Engineer: The target is an acylphosphatase from Cyanobacteriota: MEQIRAVIHGTVQGVGFRYHTCQTAQQLKVKGFVRNQPDATVEIVAMGTSDQLKALLHWAHQGPVGARVIGVETEPYVGSAHFDGFTIER

The starting design is a 91-residue minibinder: MSYEEKMEEIFEKYGIKASEEFTGLFADDLINPAKNSETKEEVREKVMEYVRNNAGAFKEHYGVNIPYDDEGFVSDLTDLVWEELKRRRAQ

Predicted starting complex, target first:
């Protein structure tokens, strides 16, 4: 199991990004959360197998209809949080 | 009444059953992209785009039926978002 933090850049807030990320992560059985950040980006913290995380990030590079994703920055997540599922945070 | 509470009243008016969490996120998604709008018509266009683009997923994955083709619903959302933008700009 791996843990990543991804920051999604572009026209990504106010387009349903959090709702669709949560649905996709749950379908992939990925745990973690998604939230809007004050700098207009979307943050995804995700835990899963390498293949599950690659699939989630592949989706995040496109985003939902209405989004314009111009970049996805990823890094290992070193937080101590435990995830019970995948949630949307505000 | 708060912006989120006013959104809950709109959901009640149109018979939309959703959690407070869903409704709050919905309200956030409408106000965030509209904050740079200079006219009410720009707000309406963003509201229409948002509800039309996401209504299918809201129904299929969240069980929430958004009446995206109801002109009254779109108008009520637009009024709420526009008034909230004006309120925030006055602070």
């Amino acid at each position: 199991m791996e843990q990543i933090r991804a920051v999604i850049h572009g026209t990504v807030q106010g387009v349903g990004f959090r709702y669709h990320t949560c649905q996709t992560a749950q379908q992939l059985k990925v745990k973690g959360f998604v939230r809007n950040q004050p700098d207009a980006t979307v943050e995804i913290v995700a835990m899963g197998t390498s293949d599950q995380l690659k699939a989630l990030l592949h989706w995040a590079h496109q985003g939902p209809v209405g989004a314009r994703v111009i970049g996805v920055e990823t890094e290992p997540y070193v937080g101590s949080a435990h995830f019970d599922g995948f949630t949307i945070e505000r | 009444m708060s912006y989120e509470e006013k959104m809950e009243e709109i959901f009640e008016k149109y018979g939309i059953k959703a959690s407070e969490e869903f409704t709050g996120l919905f309200a956030d998604d409408l106000i965030n992209p509209a904050k740079n709008s200079e006219t009410k018509e720009e707000v309406r266009e963003k509201v229409m785009e948002y509800v039309r683009n996401n209504a299918g997923a809201f129904k299929e994955h969240y069980g929430v039926n958004i009446p995206y083709d109801d002109e009254g619903f779109v108008s009520d959302l637009t009024d709420l978002v526009w008034e909230e933008l004006k309120r925030r700009r006055a602070q």

How does it sit?

Analyst: Every structure and binding effect here is computed rather than measured. On binder helix 2, F22 and L25 lie against target Y19, while D28 and D29 form salt bridges with target R90 and R18, respectively. On helix 3, Y50 covers target loop residues G14 and V15, N54 hydrogen-bonds to target V15 and H20, and F58, H61 and Y62 meet the target helix at Y19 and Q23. Replacements go into the best design so far, the template.

Engineer: Is F to Y at position 22, with A to V at position 57, a downgrade?

Analyst: Yes, a large predicted downgrade. Binder Y22 still touches target Y19 but loses a backbone hydrogen bond to it, while V57 presses against target H20 and Q23. The added bulk may unsettle the fit, though neither replacement can be blamed alone.

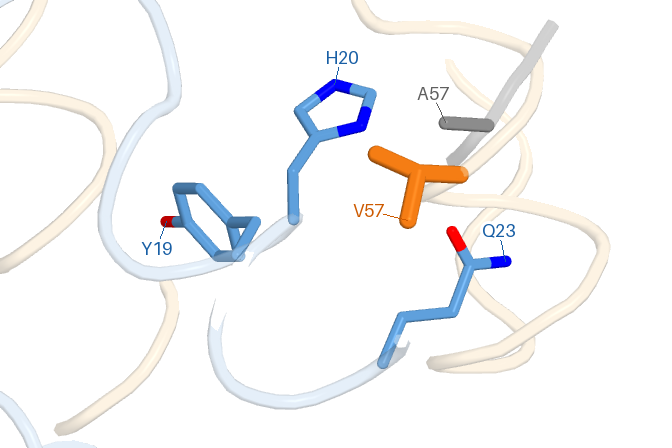
A to V at position 57 near target Y19, H20 and Q23, with the old side chain gray, the new one orange and target residues blue. The close-ups each come from a single predicted structure, whose polar contacts are dashed; the text goes by what most predictions agree on, which may be fewer bonds.

Engineer: Does binding survive Y to V at position 50 intact?

Analyst: No, predicted binding weakens greatly. Valine is probably too short to cover target G14 and V15 as the ring did. The binder shifts, and its F22 and L25 leave target Y19.

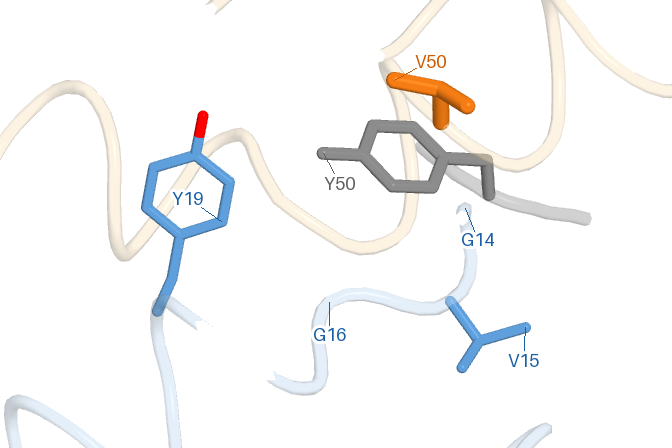
Y to V at position 50, with target G14, V15, G16 and Y19.

Engineer: My colleague expects poorer binding from L to R at position 25 with D to I at position 28. Is that so?

Analyst: Yes, far poorer in the prediction, with no reliable pose. Binder L25 lay against target Y19, I88 and R90, and D28 paired with that arginine. Adding a positive charge while removing a negative one may cause repulsion.

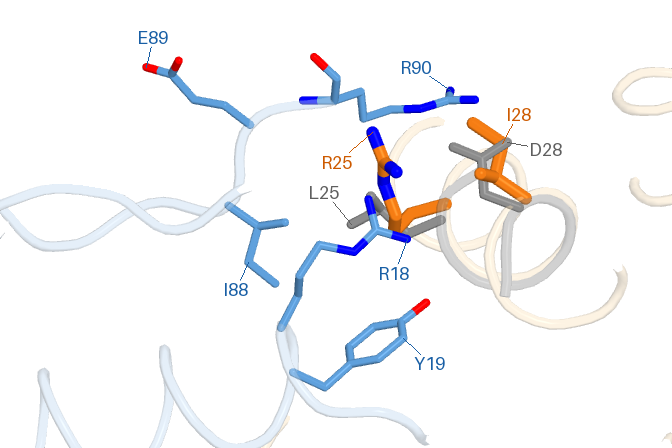
L to R at position 25 and D to I at position 28, overlaid on the template's pose near target Y19, I88 and R90.

Engineer: Should Y to D at position 62 count as a downgrade?

Analyst: No, it is a large predicted upgrade and becomes the template. The tyrosine hydrogen-bonded to the backbone of target Y19. Aspartate bonds to that residue's side chain, and binder A57 gains a backbone hydrogen bond with it as F22 and F26 lose theirs. The smaller residue may let target Y19 settle against helix 3.

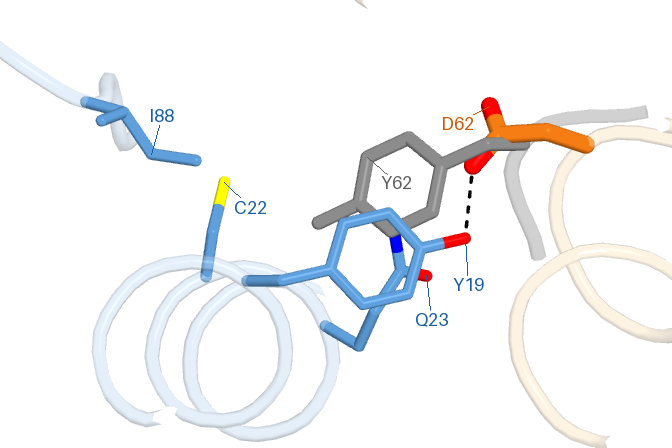
Y to D at position 62, with target Y19, C22, Q23 and I88.

Engineer: Does binding withstand D to E at position 62 plus E to P at position 71?

Analyst: No, it is predicted to fall sharply. Binder E62 keeps the hydrogen bond to target Y19, but F22 and A57 lose their contacts there. Position 71 has no lasting target contact either way. The longer acid may displace target Y19, or proline may disturb helix 4.

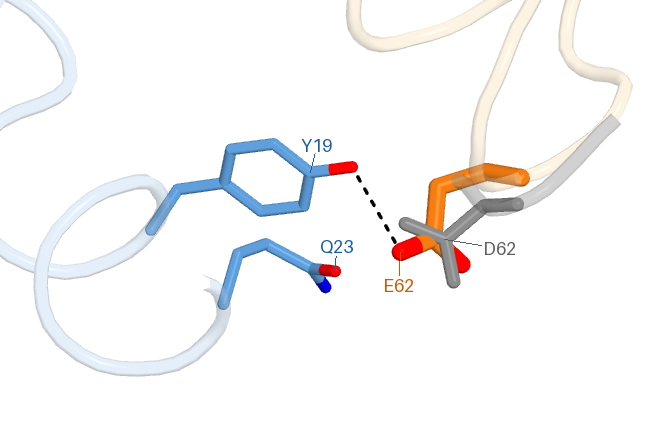
D to E at position 62, with target Y19 and Q23.

Engineer: Is my colleague right that G to D at position 24 with H to E at position 61 binds more poorly?

Analyst: Yes, modelled binding is much poorer, and the placement is uncertain. Binder G24 only grazed target R90, while H61 rested on target Y19 and Q23. Losing that ring could matter, but the two effects cannot be separated.

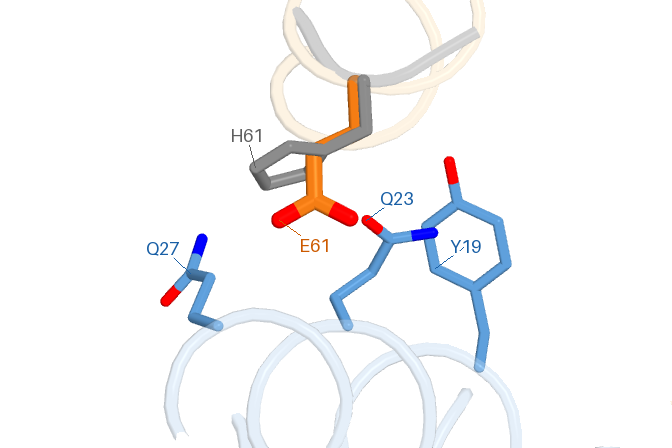
H to E at position 61, overlaid on the template's pose near target Y19, Q23 and Q27.

Engineer: Is L to P at position 25 a step down?

Analyst: Yes, a large predicted step down, without a dependable pose. Leucine supplied a nonpolar surface for target Y19 and I88. Proline reaches less far and lacks a backbone NH, so it probably also distorts helix 2.

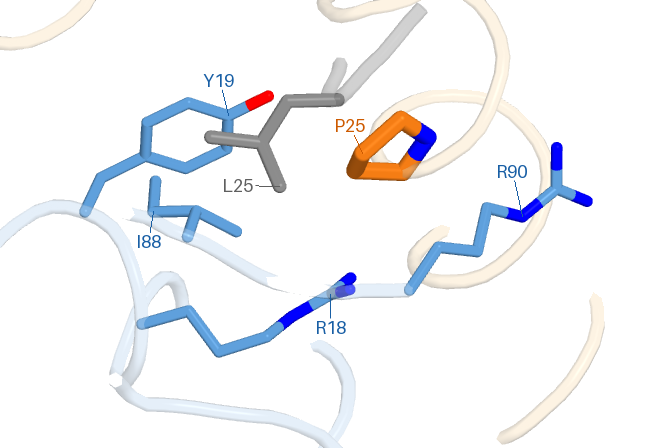
L to P at position 25, with target R18, Y19, I88 and R90.

Engineer: Does binding hold up under N to W at position 32?

Analyst: No, predicted binding weakens. Asparagine only brushed target Q13, R18 and N36, whereas tryptophan lies against target Q13, N36 and Q37. The contacts do not explain the decline.

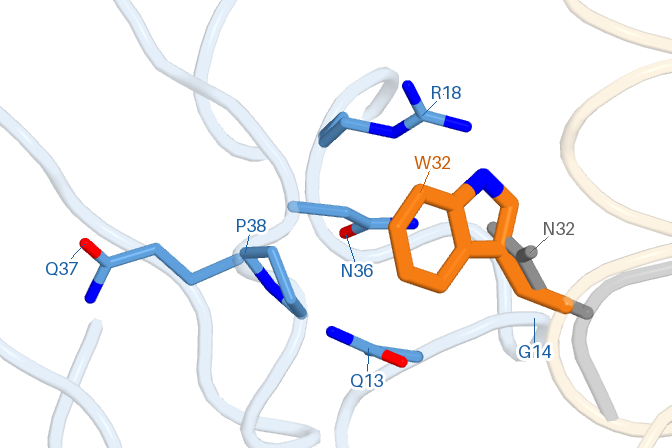
N to W at position 32, with target Q13, R18, N36 and Q37.

Engineer: My colleague suspects that N to T at position 53 with H to Y at position 61 weakens binding. Do you agree?

Analyst: Yes, the predicted loss is large, and no convincing pose emerges. Binder N53 touched target V65, and H61 met target Y19 and Q23. Branched threonine may strain the helix, or tyrosine may fit poorly where histidine sat.

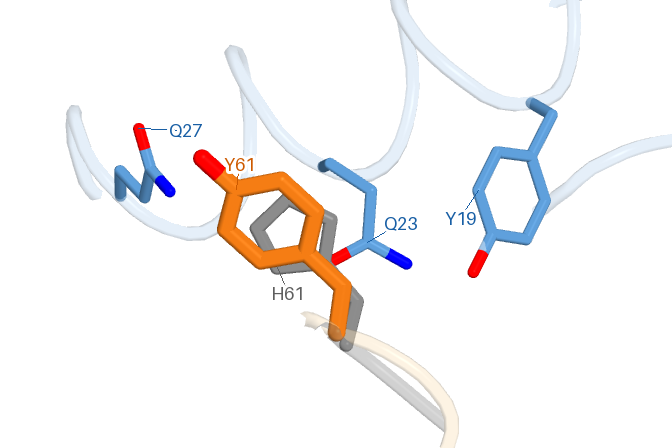
H to Y at position 61, overlaid on the template's pose near target Y19, Q23 and Q27.

Engineer: Would L to M at position 25 with Y to E at position 50 be a downgrade?

Analyst: Yes, a severe one as modelled, leaving the pose unresolved. Methionine could plausibly stand in for leucine against target Y19 and I88, but glutamate puts a charge where a ring covered target G14 and V15. The earlier valine design points toward position 50, without proving it responsible here.

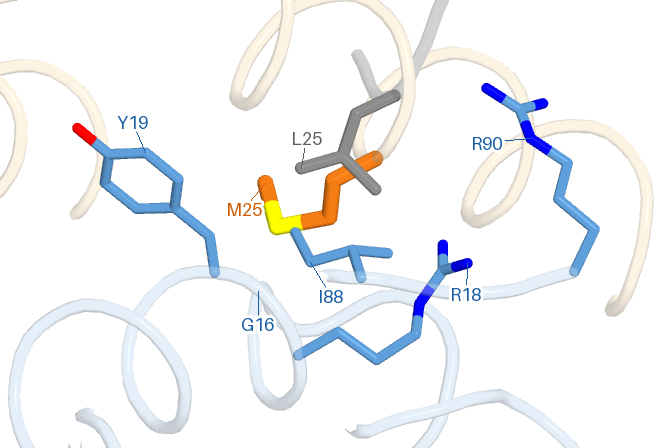
L to M at position 25, with target R18, Y19, I88 and R90.

Engineer: Does binding survive L to D at position 25 together with N to T at position 32?

Analyst: No, it drops steeply in the prediction, and the binder has no settled placement. Binder N32 made only glancing contacts, whereas L25 met target Y19 and I88. Burying a charge against those side chains is probably costly, though threonine may contribute.

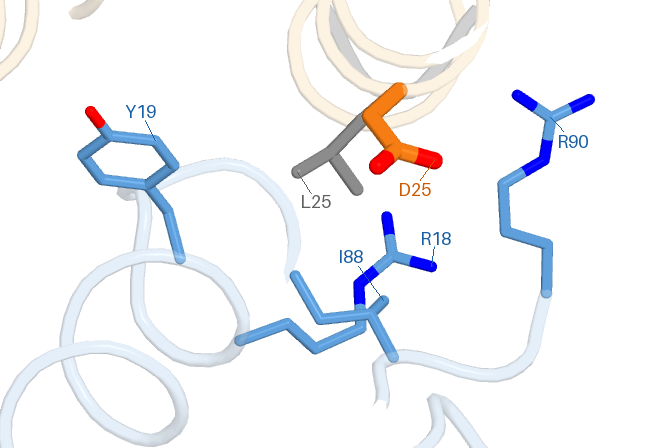
L to D at position 25, overlaid on the template's pose near target Y19 and I88.

Engineer: Is it true, as my colleague thinks, that P to A at position 33 with N to A at position 36 binds more poorly?

Analyst: No, it is predicted to bind more strongly, and both replacements join D62 in the template. Binder A33 touches target G14 as proline did, and binder position 36, in a loop, has no steady contact before or after. Removing proline may relax helix 2, but neither replacement is tested alone.

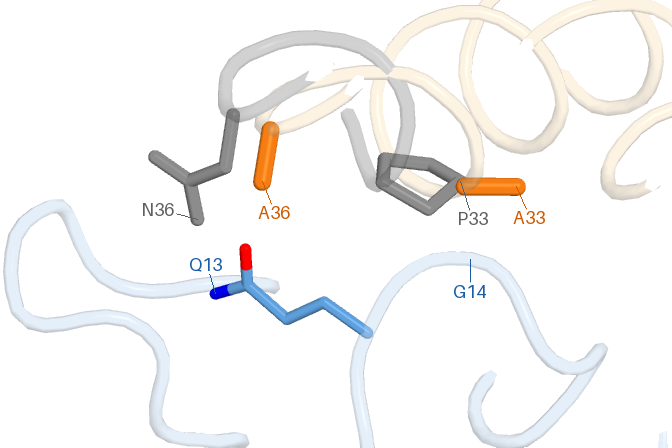
P to A at position 33 and N to A at position 36, with target Q13 and G14.

Engineer: Is H to F at position 61 a downgrade from this template?

Analyst: Yes, a large computed downgrade. Both rings touch target Q23, but binder N54 loses its hydrogen bond to the backbone of target V15. Histidine's smaller, polar ring may seat helix 3 better.

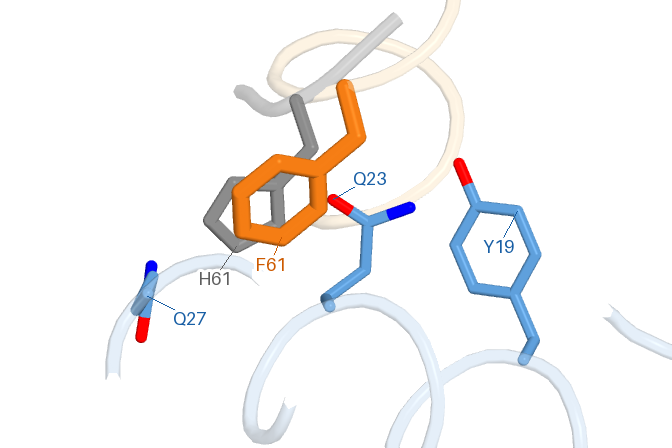
H to F at position 61, with target Y19, Q23 and Q27.

Engineer: Does binding stay intact with L to F at position 25 and N to Y at position 32?

Analyst: Yes, predicted binding is about the same, so the template stays. Binder F25 keeps target Y19 and I88 and adds R18, while Y32 keeps target Q13 and adds N36. Binder D29 gains hydrogen bonds to the target backbone at G14 and G16, but N54 loses its bond to target V15. The gains and loss may cancel.

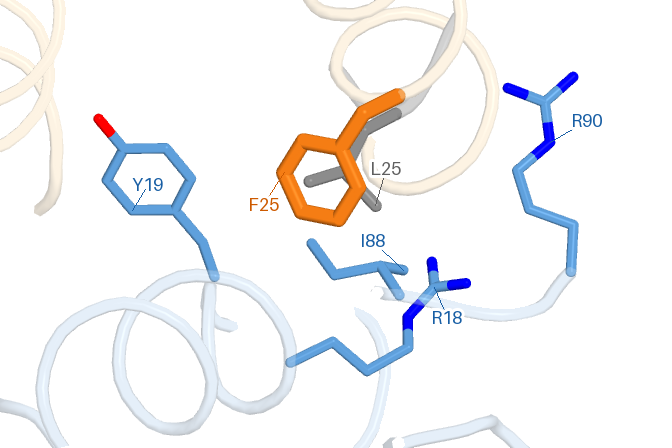
L to F at position 25, with target R18, Y19, I88 and R90.

Engineer: My colleague expects weaker binding from N to D at position 32 with A to Y at position 57. What is your view?

Analyst: The prediction agrees, by a wide margin. Binder D32 keeps target Q13 and gains a hydrogen bond to target N36. However, binder Y57 now leans on target H20 and Q23, D62 loses target Y19, and D28 loses its salt bridge to target R18. Bulk at 57 may be disruptive, consistent with the earlier pair containing valine there.

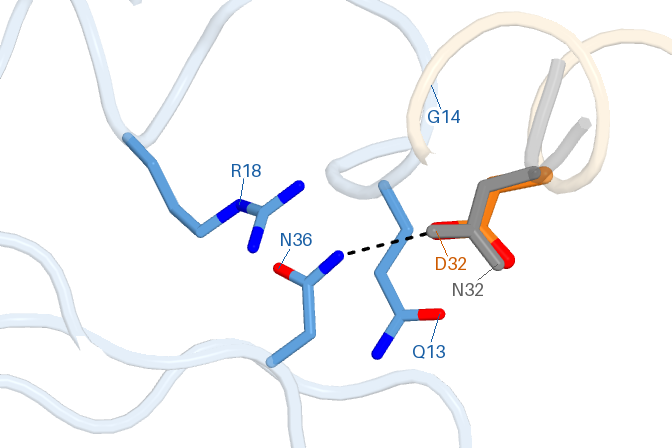
N to D at position 32, with target Q13, G14, R18 and N36.

Engineer: Should D to Y at position 29 be considered a downgrade?

Analyst: Yes, a major predicted one, with no trustworthy pose. Aspartate sat against target G14 and paired with target R18. Tyrosine cannot form that salt bridge and may crowd the loop.

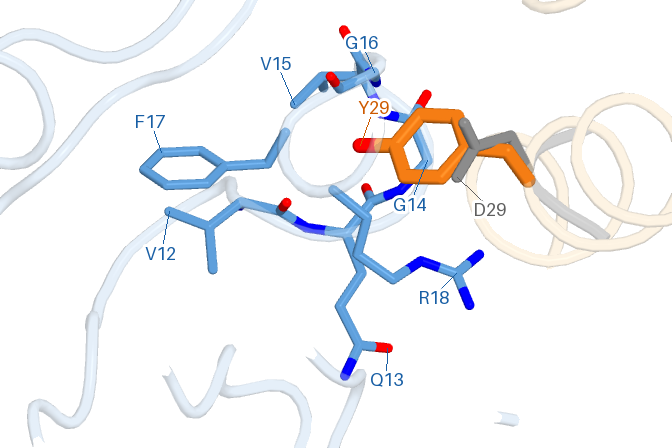
D to Y at position 29, overlaid on the template's pose near target G14, G16 and R18.

Engineer: Does binding survive F to L at position 58?

Analyst: No, modelled binding is far weaker. Leucine still touches target Y19, but binder A57 and D62 lose their hydrogen bonds to it. The phenylalanine ring may hold that tyrosine in position for its polar partners.

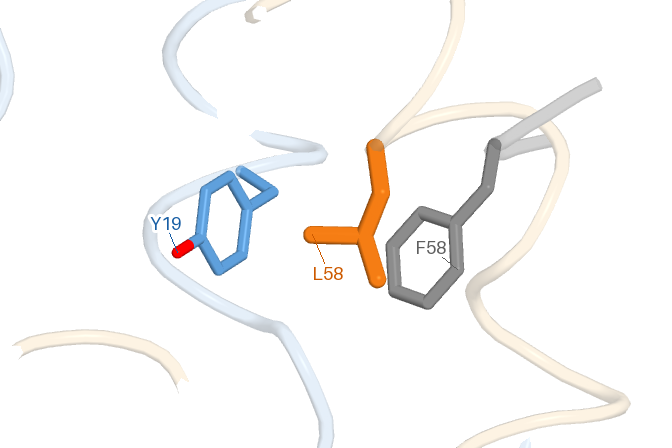
F to L at position 58, with target Y19.

Engineer: Does N to F at position 54 with A to Y at position 57 bind more poorly, as my colleague believes?

Analyst: Yes, far more poorly by prediction, and its pose is uncertain. Binder N54 hydrogen-bonded to target H20 and the V15 backbone, which a phenylalanine side chain cannot do. Tyrosine also adds bulk where binder A57 bonded to target Y19. Either could be responsible.

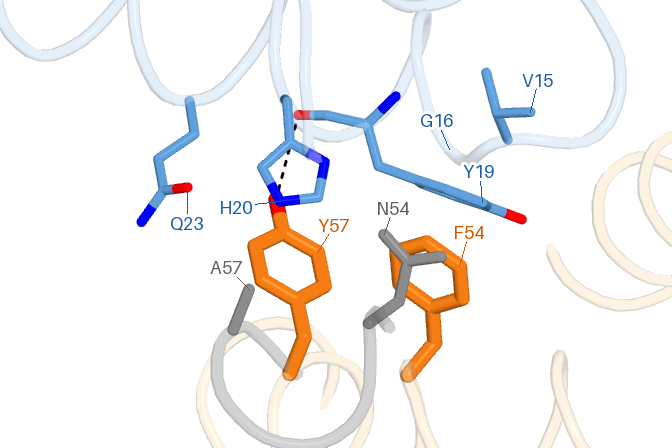
N to F at position 54 and A to Y at position 57, with target V15, Y19, H20 and Q23.

Engineer: Is F to I at position 58 a downgrade?

Analyst: Yes, a large predicted downgrade. Isoleucine stays against target Y19, but binder F22 and L25 lose it, and D28 switches from target R18 to R90. As with leucine, being nonpolar seems insufficient without the flat ring.

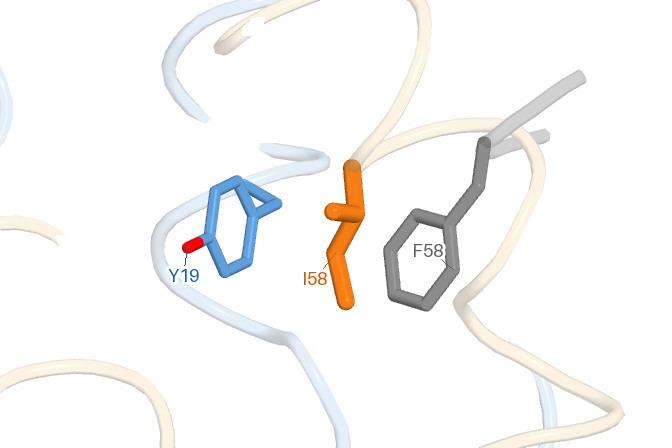
F to I at position 58, with target Y19.

Engineer: Which design comes out best overall?

Analyst: The one carrying Y to D at position 62, P to A at position 33 and N to A at position 36. It is predicted to bind far better than the start, with a confidently modelled interface. Its sequence is: MSYEEKMEEIFEKYGIKASEEFTGLFADDLINAAKASETKEEVREKVMEYVRNNAGAFKEHDGVNIPYDDEGFVSDLTDLVWEELKRRRAQ

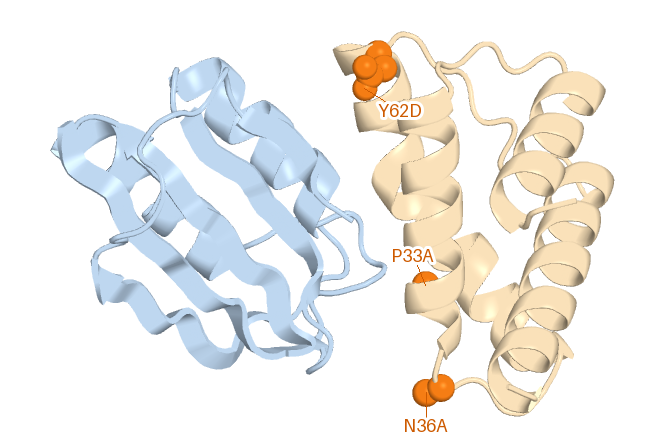
The whole final complex, with the target pale blue, the binder pale orange and side chains that differ from the start as orange spheres.

Engineer: What does this target want from a binder?

Analyst: The predictions favor surrounding target Y19 with phenylalanines at binder positions 22 and 58, a nonpolar residue such as leucine at 25, and a short acid at 62. Nearby, they favor a small alanine at 57 and histidine at 61 against target Q23.

Along the target loop, they favor tyrosine at binder position 50 over target G14 and V15, and asparagine at 54 for hydrogen bonds to target V15 and H20. Aspartates at 28 and 29 pair with target R18, and alanines at 33 and 36 help when introduced together. The preferences at 22, 28, 54 and 57 are less certain because they rest on paired replacements.

The predictions argue against proline or charge at 25, losing the rings at 50 and 58, tryptophan at 32, and larger side chains at 29, 54, 57 or 61. Extra contact alone is a poor guide, especially when it disturbs the arrangement around target Y19.